# Nanobody substitutions at a helical face of a protein adenylyltransferase

A phenylalanine projects from a helix of the target, a protein adenylyltransferase, and in the starting model all three complementarity-determining regions (CDRs) of a nanobody gathered around it. All structures and binding outcomes here were predicted by computation, and none was measured experimentally.

Target sequence: MYVIETLRRHGKEIRERFSVRRMGVFGSYARGDQREGSDVDILVEFDKPTFDNFMDLSIYLKDLLGKEVDLVTPNSLSPYIRPMVEKEVVWCG

Starting nanobody: QVQLVESGGGLVQAGGSLRLSCAASGRTFSKASMAWFRRAPGKEREFVAAISWDGGSIYYTDSVKGRFTISRDHAKNTVSLQMNSLRPEDTAVYYCAAMMESEEEEEIFFSWGQGTRVTVSA

Folding the sequences together gives this model.
Amino acid sequence: MYVIETLRRHGKEIRERFSVRRMGVFGSYARGDQREGSDVDILVEFDKPTFDNFMDLSIYLKDLLGKEVDLVTPNSLSPYIRPMVEKEVVWCG
Amino acid sequence: QVQLVESGGGLVQAGGSLRLSCAASGRTFSKASMAWFRRAPGKEREFVAAISWDGGSIYYTDSVKGRFTISRDHAKNTVSLQMNSLRPEDTAVYYCAAMMESEEEEEIFFSWGQGTRVTVSA
């Protein structure tokens, strides 16, 4: 339930281990209308964007949150949904 | 740019096997890491398996470990997903994805296939 606070609390570890520049939550967990079983939608910007950093962060977040995570980079957002995501994203650091 | 075409989906009884294939066309993808995702009816897309461009790292979601095997063939520009011991819960549209690292953009870019349907009957 406290996804955003948990991510903020672990921000230093996330930045240092996975070379994350910044990370935010969007979707239902950002709006507060999530249902049981909803994935946590996370937008990430990397300083070093590697396959291993992406995959290892995904696994780490799933373990940390105890929930399924949909990890997304800015350029993977379609131009049709990007404005909505940018408007609703809650940055965690 | 890369175009991805999935194949190998179909109807299979629980306990059966299927082999999905994803062919890349256009420019070569020797530097692309490859992944499979799936979308079950009424659910969000979920990660299934991934393999790095050099084959050095392989990842699976927990629910498929021991049952699914991802592999790639650089000569044929294909990635495959061998799915054994299939369960009704594996029913989904399976999507192939290419994950392209860009040093210039400091970004990971994704290209997606159109998907291939897998139905596992009880």
């Amino acid at each position: 339930m406290y996804v955003i606070e948990t991510l903020r609390r672990h921000g230093k570890e996330i930045r240092e281990r996975f070379s994350v520049r910044r990370m935010g939550v969007f979707g239902s967990y950002a709006r507060g209308d999530q249902r049981e079983g909803s994935d946590v939608d996370i937008l990430v910007e990397f300083d070093k964007p590697t396959f291993d950093n992406f995959m290892d962060l995904s696994i780490y977040l799933k373990d940390l949150l105890g929930k399924e995570v949909d990890l997304v980079t800015p350029n993977s957002l379609s131009p049709y949904i990007r404005p909505m995501v940018e408007k609703e994203v809650v940055w965690c650091g | 740019q890369v175009q991805l075409v999935e194949s190998g989906g179909g109807l299979v009884q629980a306990g059966g096997s299927l082999r999905l294939s994803c062919a890349a066309s256009g420019r070569t993808f020797s530097k692309a890491s490859m992944a499979w995702f799936r979308r079950a009816p009424g659910k969000e897309r979920e990660f299934v398996a991934a393999i790095s461009w050099d084959g050095g790292s392989i990842y699976y979601t927990d629910s498929v470990k021991g049952r699914f095997t991802i592999s790639r063939d650089h000569a044929k520009n294909t990635v495959s997903l061998q799915m054994n011991s299939l369960r009704p819960e594996d029913t989904a549209v399976y999507y192939c994805a290419a994950m392209m690292e860009s040093e210039e953009e400091e970004e990971i870019f994704f290209s997606w296939g159109q998907g291939t349907r897998v139905t596992v009957s009880a």

Numbering is sequential along each chain rather than by an antibody scheme, and the phenylalanine is target F51. All substitutions were in the nanobody. Each variant was made from, and compared with, the parent sequence, meaning the best design up to that point.

## 1. S52L and E107I

S52 in CDR2 rested against target F51, while E107 in CDR3 contacted target T73, P74 and N75, hydrogen-bonding to T73 and the N75 backbone. The variant scored far below the parent sequence. No reliable complex was modelled, and either crowding by leucine or lost hydrogen bonds could have been responsible.

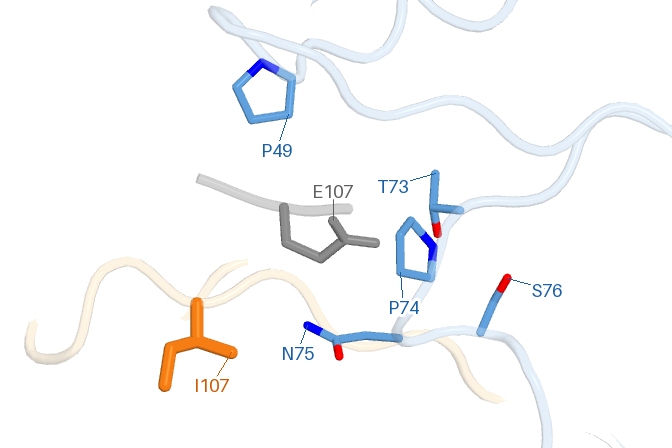
E107I overlaid on the earlier pose near target T73, P74 and N75, with the old side chain gray, the new one orange and target residues blue. These views use one predicted model apiece and draw its polar contacts as dashes; the description keeps to bonds found in a majority of the models.

## 2. Y59L and I108Q

Y59 in CDR2 lay across target F51, M55 and I59 and hydrogen-bonded to target D52 and D56. I108 in CDR3 touched target P49, T50 and F54, its backbone bonding to target T73. A large predicted loss followed, with no dependable pose. Both substitutions plausibly weakened nonpolar packing, but their effects could not be separated.

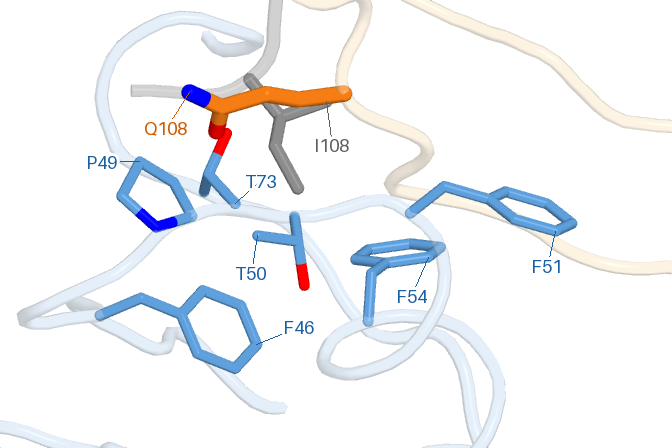
I108Q beside target P49, T50, F54 and T73.

## 3. E106Y

E106 in CDR3 formed a salt bridge with target R21. Tyrosine brought a predicted gain and was carried forward. It settled against target D47, suggesting that a broad, neutral ring suited this partly acidic edge better than a carboxylate.

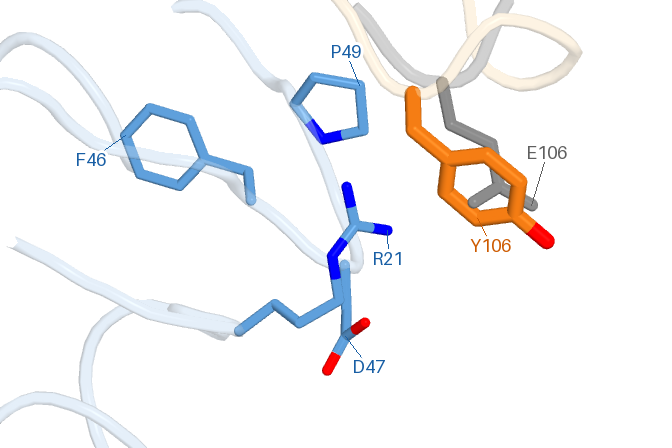
E106Y near target R21, F46 and D47.

## 4. S52W

The small S52 side chain sat directly against target F51. With tryptophan there, the variant fell far below the parent sequence and could not be placed with confidence. The indole probably took up room that the target's ring needed.

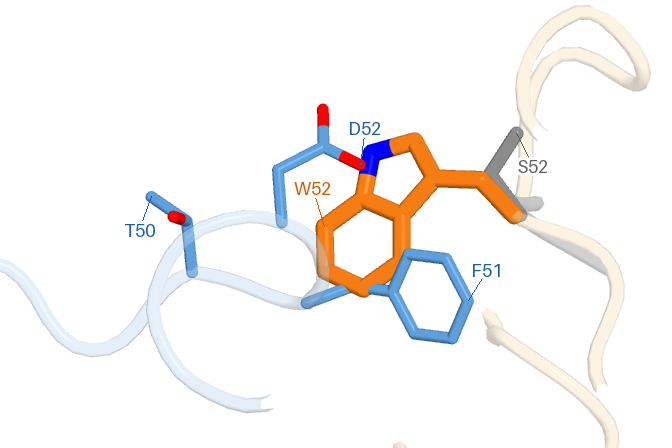
S52W superimposed on the earlier pose beside target T50, F51 and D52.

## 5. E107G and F109D

E107 hydrogen-bonded to target T73 and the N75 backbone, and F109, also in CDR3, leaned on target N75. The pair scored above the parent sequence, and both were kept. G107 made little contact, whereas D109 hydrogen-bonded to target N75.

Elsewhere, nanobody S57, E103 and E105 gained contact with target F51, P49 and N75, respectively. Nanobody Y106 left target D47, and framework E44 no longer lay near the like-charged target D41. Glycine's flexibility or the new hydrogen bond may have let CDR3 resettle, although neither substitution was tested alone.

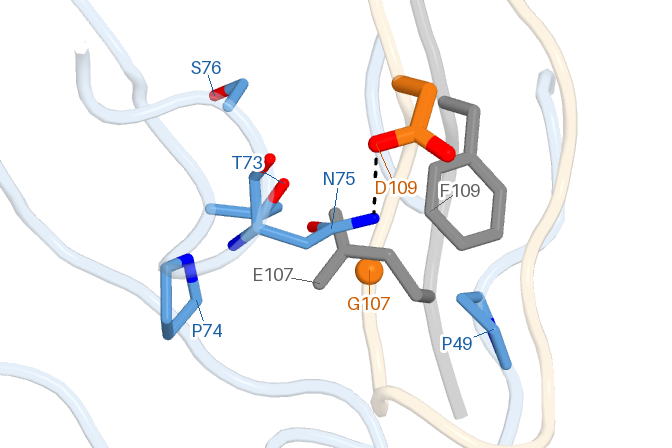
E107G and F109D around target T73, P74 and N75.

## 6. Y106W

Y106 now lay along target R21, E45 and F46, sharing a backbone hydrogen bond with F46. Tryptophan left the prediction essentially unchanged, and tyrosine stayed. The same contacts persisted, so the larger ring apparently had nothing to add.

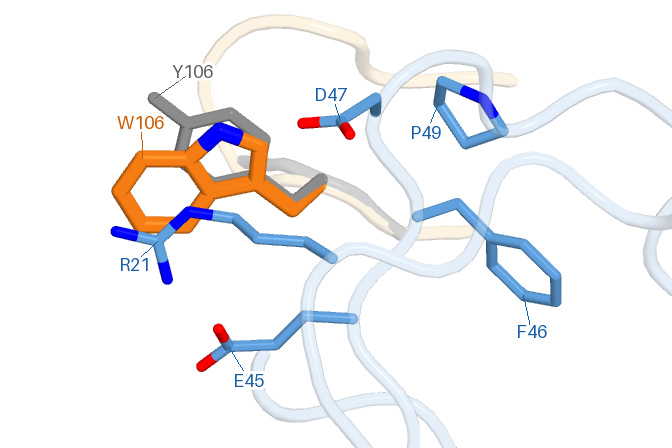
Y106W alongside target R21, E45 and F46.

## 7. I108Q

I108 met target F54 with its side chain and target T73 with its backbone. Glutamine alone caused a large predicted loss and left the binding mode uncertain. A polar amide was probably a poor partner for the target's phenyl ring.

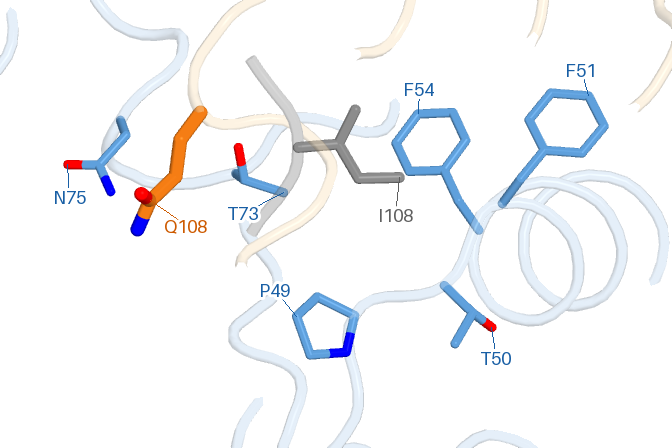
I108Q near target F51, F54 and T73.

## 8. M99F and I108L

M99 in CDR3 spanned target F51 and F54, and I108 also touched F54. This variant scored far below the parent sequence. L108 preserved the isoleucine's contacts, but F99 reached only target F51. Nanobody F110 picked up target S76, while Y59 lost its packing against target D56. Shape therefore seemed to matter beyond hydrophobicity, though either substitution could have been at fault.

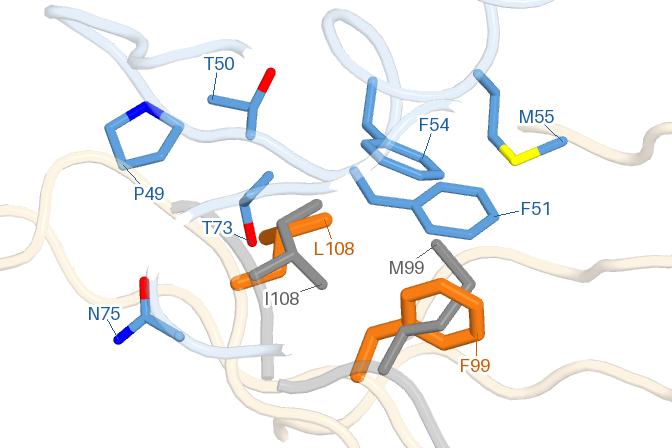
M99F and I108L with target F51, F54, M55 and T73.

## 9. G107Y

G107 only grazed target P49, T73 and N75. Introducing tyrosine produced a large predicted loss. The ring contacted target T73 and N75, but nanobody E103 and E105 lost their packing against target P49 and N75, suggesting that the added bulk displaced neighbouring parts of the loop.

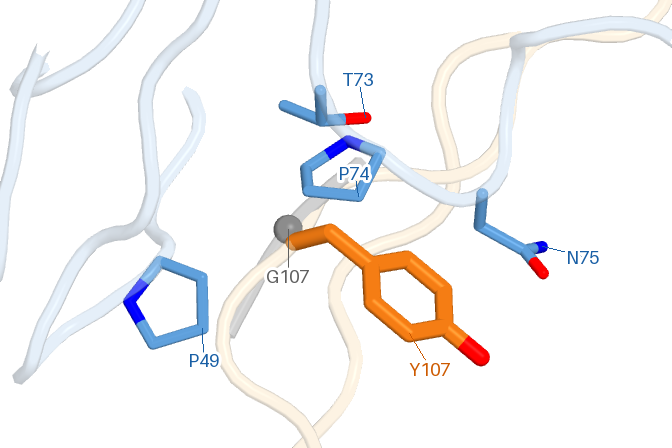
G107Y near target P49, T73 and N75.

## 10. D109L and F110V

D109 hydrogen-bonded to target N75, and F110 in CDR3 rested on target F54. The variant ranked below the parent sequence. L109 scarcely reached target N75 and S76, V110 merely brushed S76, and nanobody S57 lost its packing against target F51. The missing hydrogen bond, the missing aromatic contact or both could explain the decline.

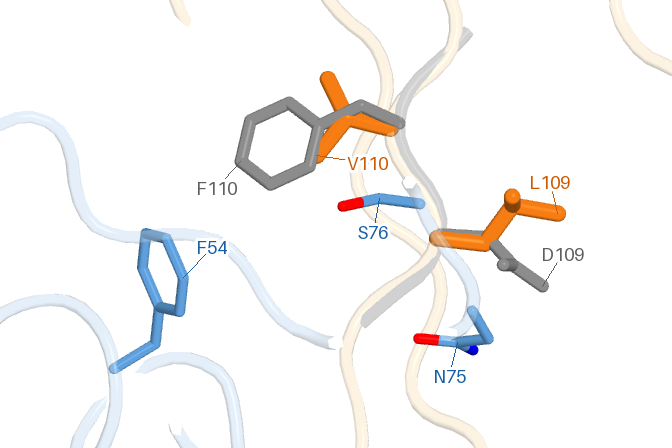
D109L and F110V with target F54, N75 and S76.

## 11. E101L and G107M

E101 in CDR3 lay against target P49 and T50 and hydrogen-bonded to the F51 backbone, while G107 hardly engaged the target. The predicted loss was large, and no trustworthy pose emerged. Leucine could not supply that side-chain hydrogen bond, and methionine may have crowded the loop.

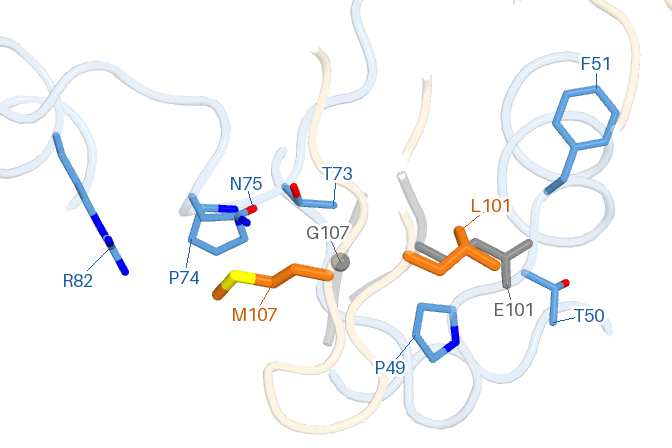
E101L and G107M near target P49, T50, F51 and N75.

## 12. I108E

I108 provided nonpolar contact with target F54 and a backbone bond to target T73. Glutamate put the variant far below the parent sequence, without a well-defined complex. Burying a charge beside the target's phenyl ring was probably costly.

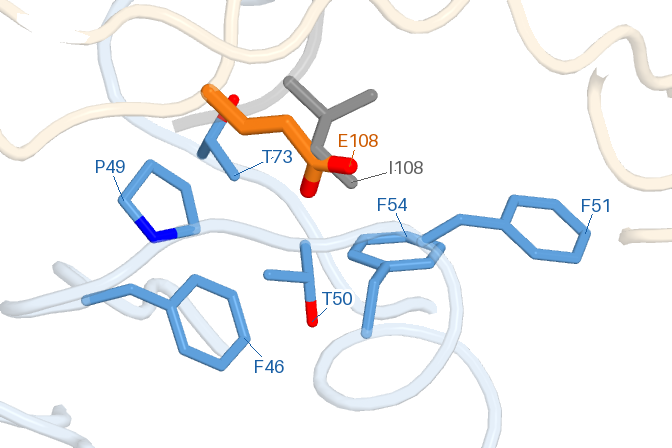
I108E among target P49, F51, F54 and T73.

## 13. E101M

E101 combined packing against target P49 and T50 with a hydrogen bond to the F51 backbone. Methionine gave a predicted loss. It touched all three target residues but lacked the bond, implying that extra packing did not compensate for the missing acceptor.

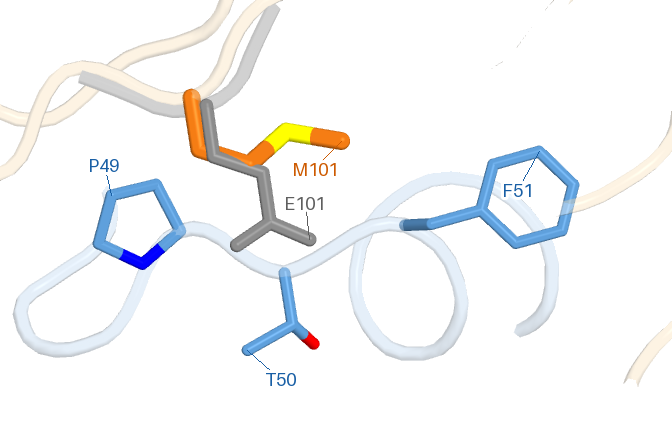
E101M beside target P49, T50 and F51.

## 14. D109Y

The short D109 side chain hydrogen-bonded to target N75. The tyrosine variant scored far below the parent sequence. Its ring lay against N75 without that bond, consistent with the target's amide favoring a compact polar partner.

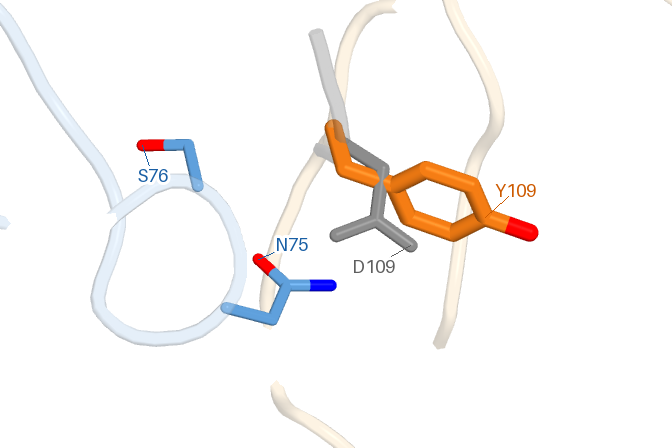
D109Y next to target N75 and S76.

## 15. S102N and D109Y

S102 in CDR3 made only glancing contact with target P49 and N75, while D109 bonded to N75. Together the substitutions yielded a predicted loss. N102 remained peripheral and Y109 hardly met target N75, again pointing to the lost hydrogen bond. The contacts did not explain why the loss was milder than with D109Y alone.

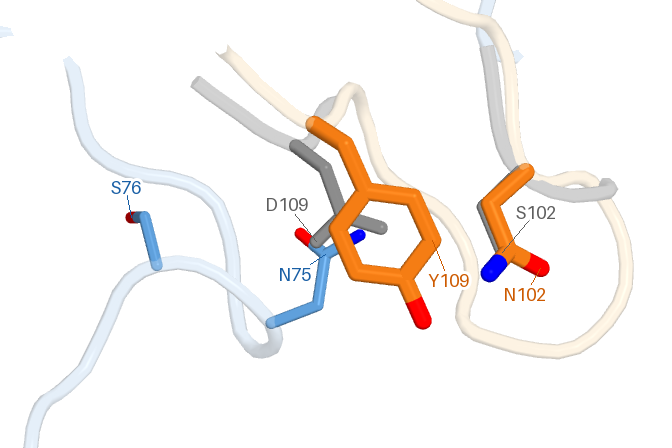
S102N and D109Y with target N75 and S76.

## 16. Y106F

Y106 covered target R21, E45 and F46 and bonded to the F46 backbone. Phenylalanine scored about level with the parent sequence and was not adopted. Every contact was preserved, so the tyrosine hydroxyl appeared dispensable.

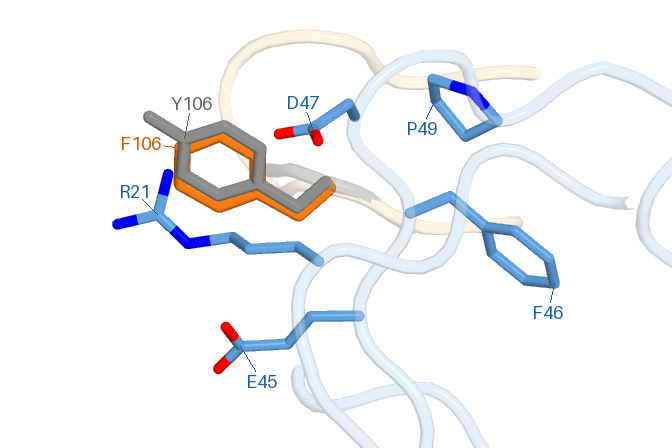
Y106F beside target R21, E45 and F46.

## 17. Y59M and E101S

Y59 contacted target F51, M55 and I59 and hydrogen-bonded to target D52 and D56, while E101 engaged target P49, T50 and the F51 backbone. A large predicted loss resulted. M59 retained only target M55 and I59, S101 bonded instead to the target P49 backbone, and nanobody A50 lost target M55. Weaker anchoring around the helix was the likely cause, with each substitution's share unresolved.

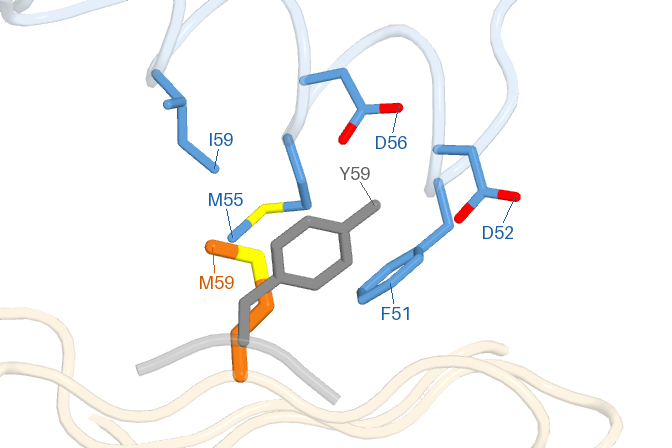
Y59M with target F51, D52, M55, D56 and I59.

## 18. E105S

E105 in CDR3 lay against target N75 and hydrogen-bonded to it. Serine gave a predicted gain and was retained. S105 only skimmed target P74 and N75, while nanobody D109 added packing to its hydrogen bond with N75. Removing one of two carboxylates near the same amide may have eased crowding or repulsion.

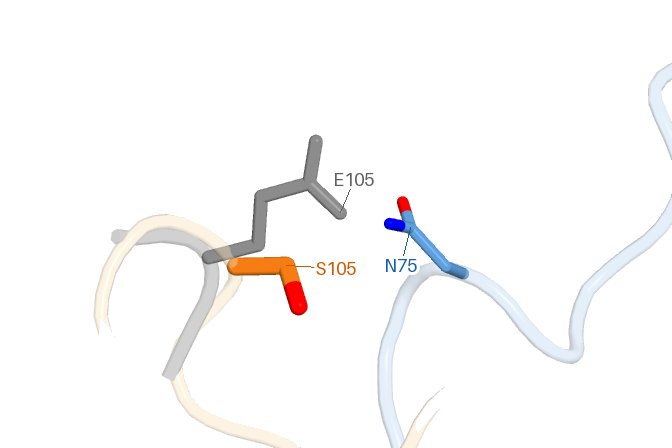
E105S beside target N75.

## The resulting design and the target's preferences

The best design overall was variant 18, which carried E105S, Y106 from E106Y, E107G and F109D and scored far above the start, with a confidently predicted interface.

Final nanobody: QVQLVESGGGLVQAGGSLRLSCAASGRTFSKASMAWFRRAPGKEREFVAAISWDGGSIYYTDSVKGRFTISRDHAKNTVSLQMNSLRPEDTAVYYCAAMMESEESYGIDFSWGQGTRVTVSA

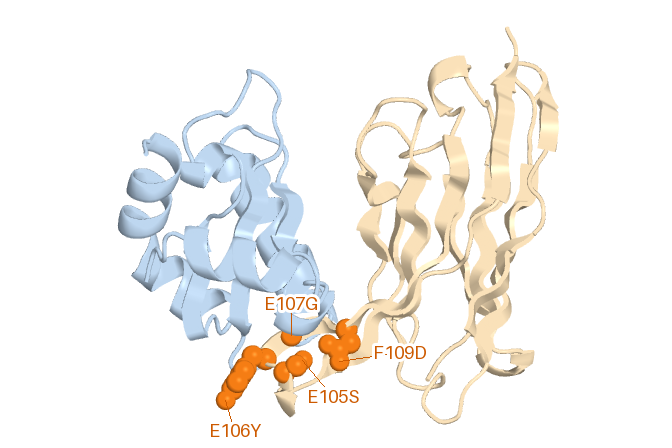
The final complex, with the target pale blue, the nanobody pale orange and side chains that differ from the start as orange spheres.

The predictions favored a closely fitted nonpolar surface over target F51, F54 and M55. Small nanobody residues S33, A50 and S52 accommodated F51, while M99, I108 and F110 gathered around F54, and framework F47 met M55. Hydrogen bonds bordered this core, running from nanobody Y59 to target D52 and D56, from E101 to the target F51 backbone, and from D109 to target N75.

Along CDR3, the models preferred serine to glutamate at 105 and accepted tyrosine, phenylalanine or tryptophan about equally at 106. They favored glycine at 107 together with aspartate at 109. They disfavored bulk at 52, tyrosine at 107 or 109, a polar or charged side chain at 108, and exchanging the hydrogen bond at 101 for nonpolar contact.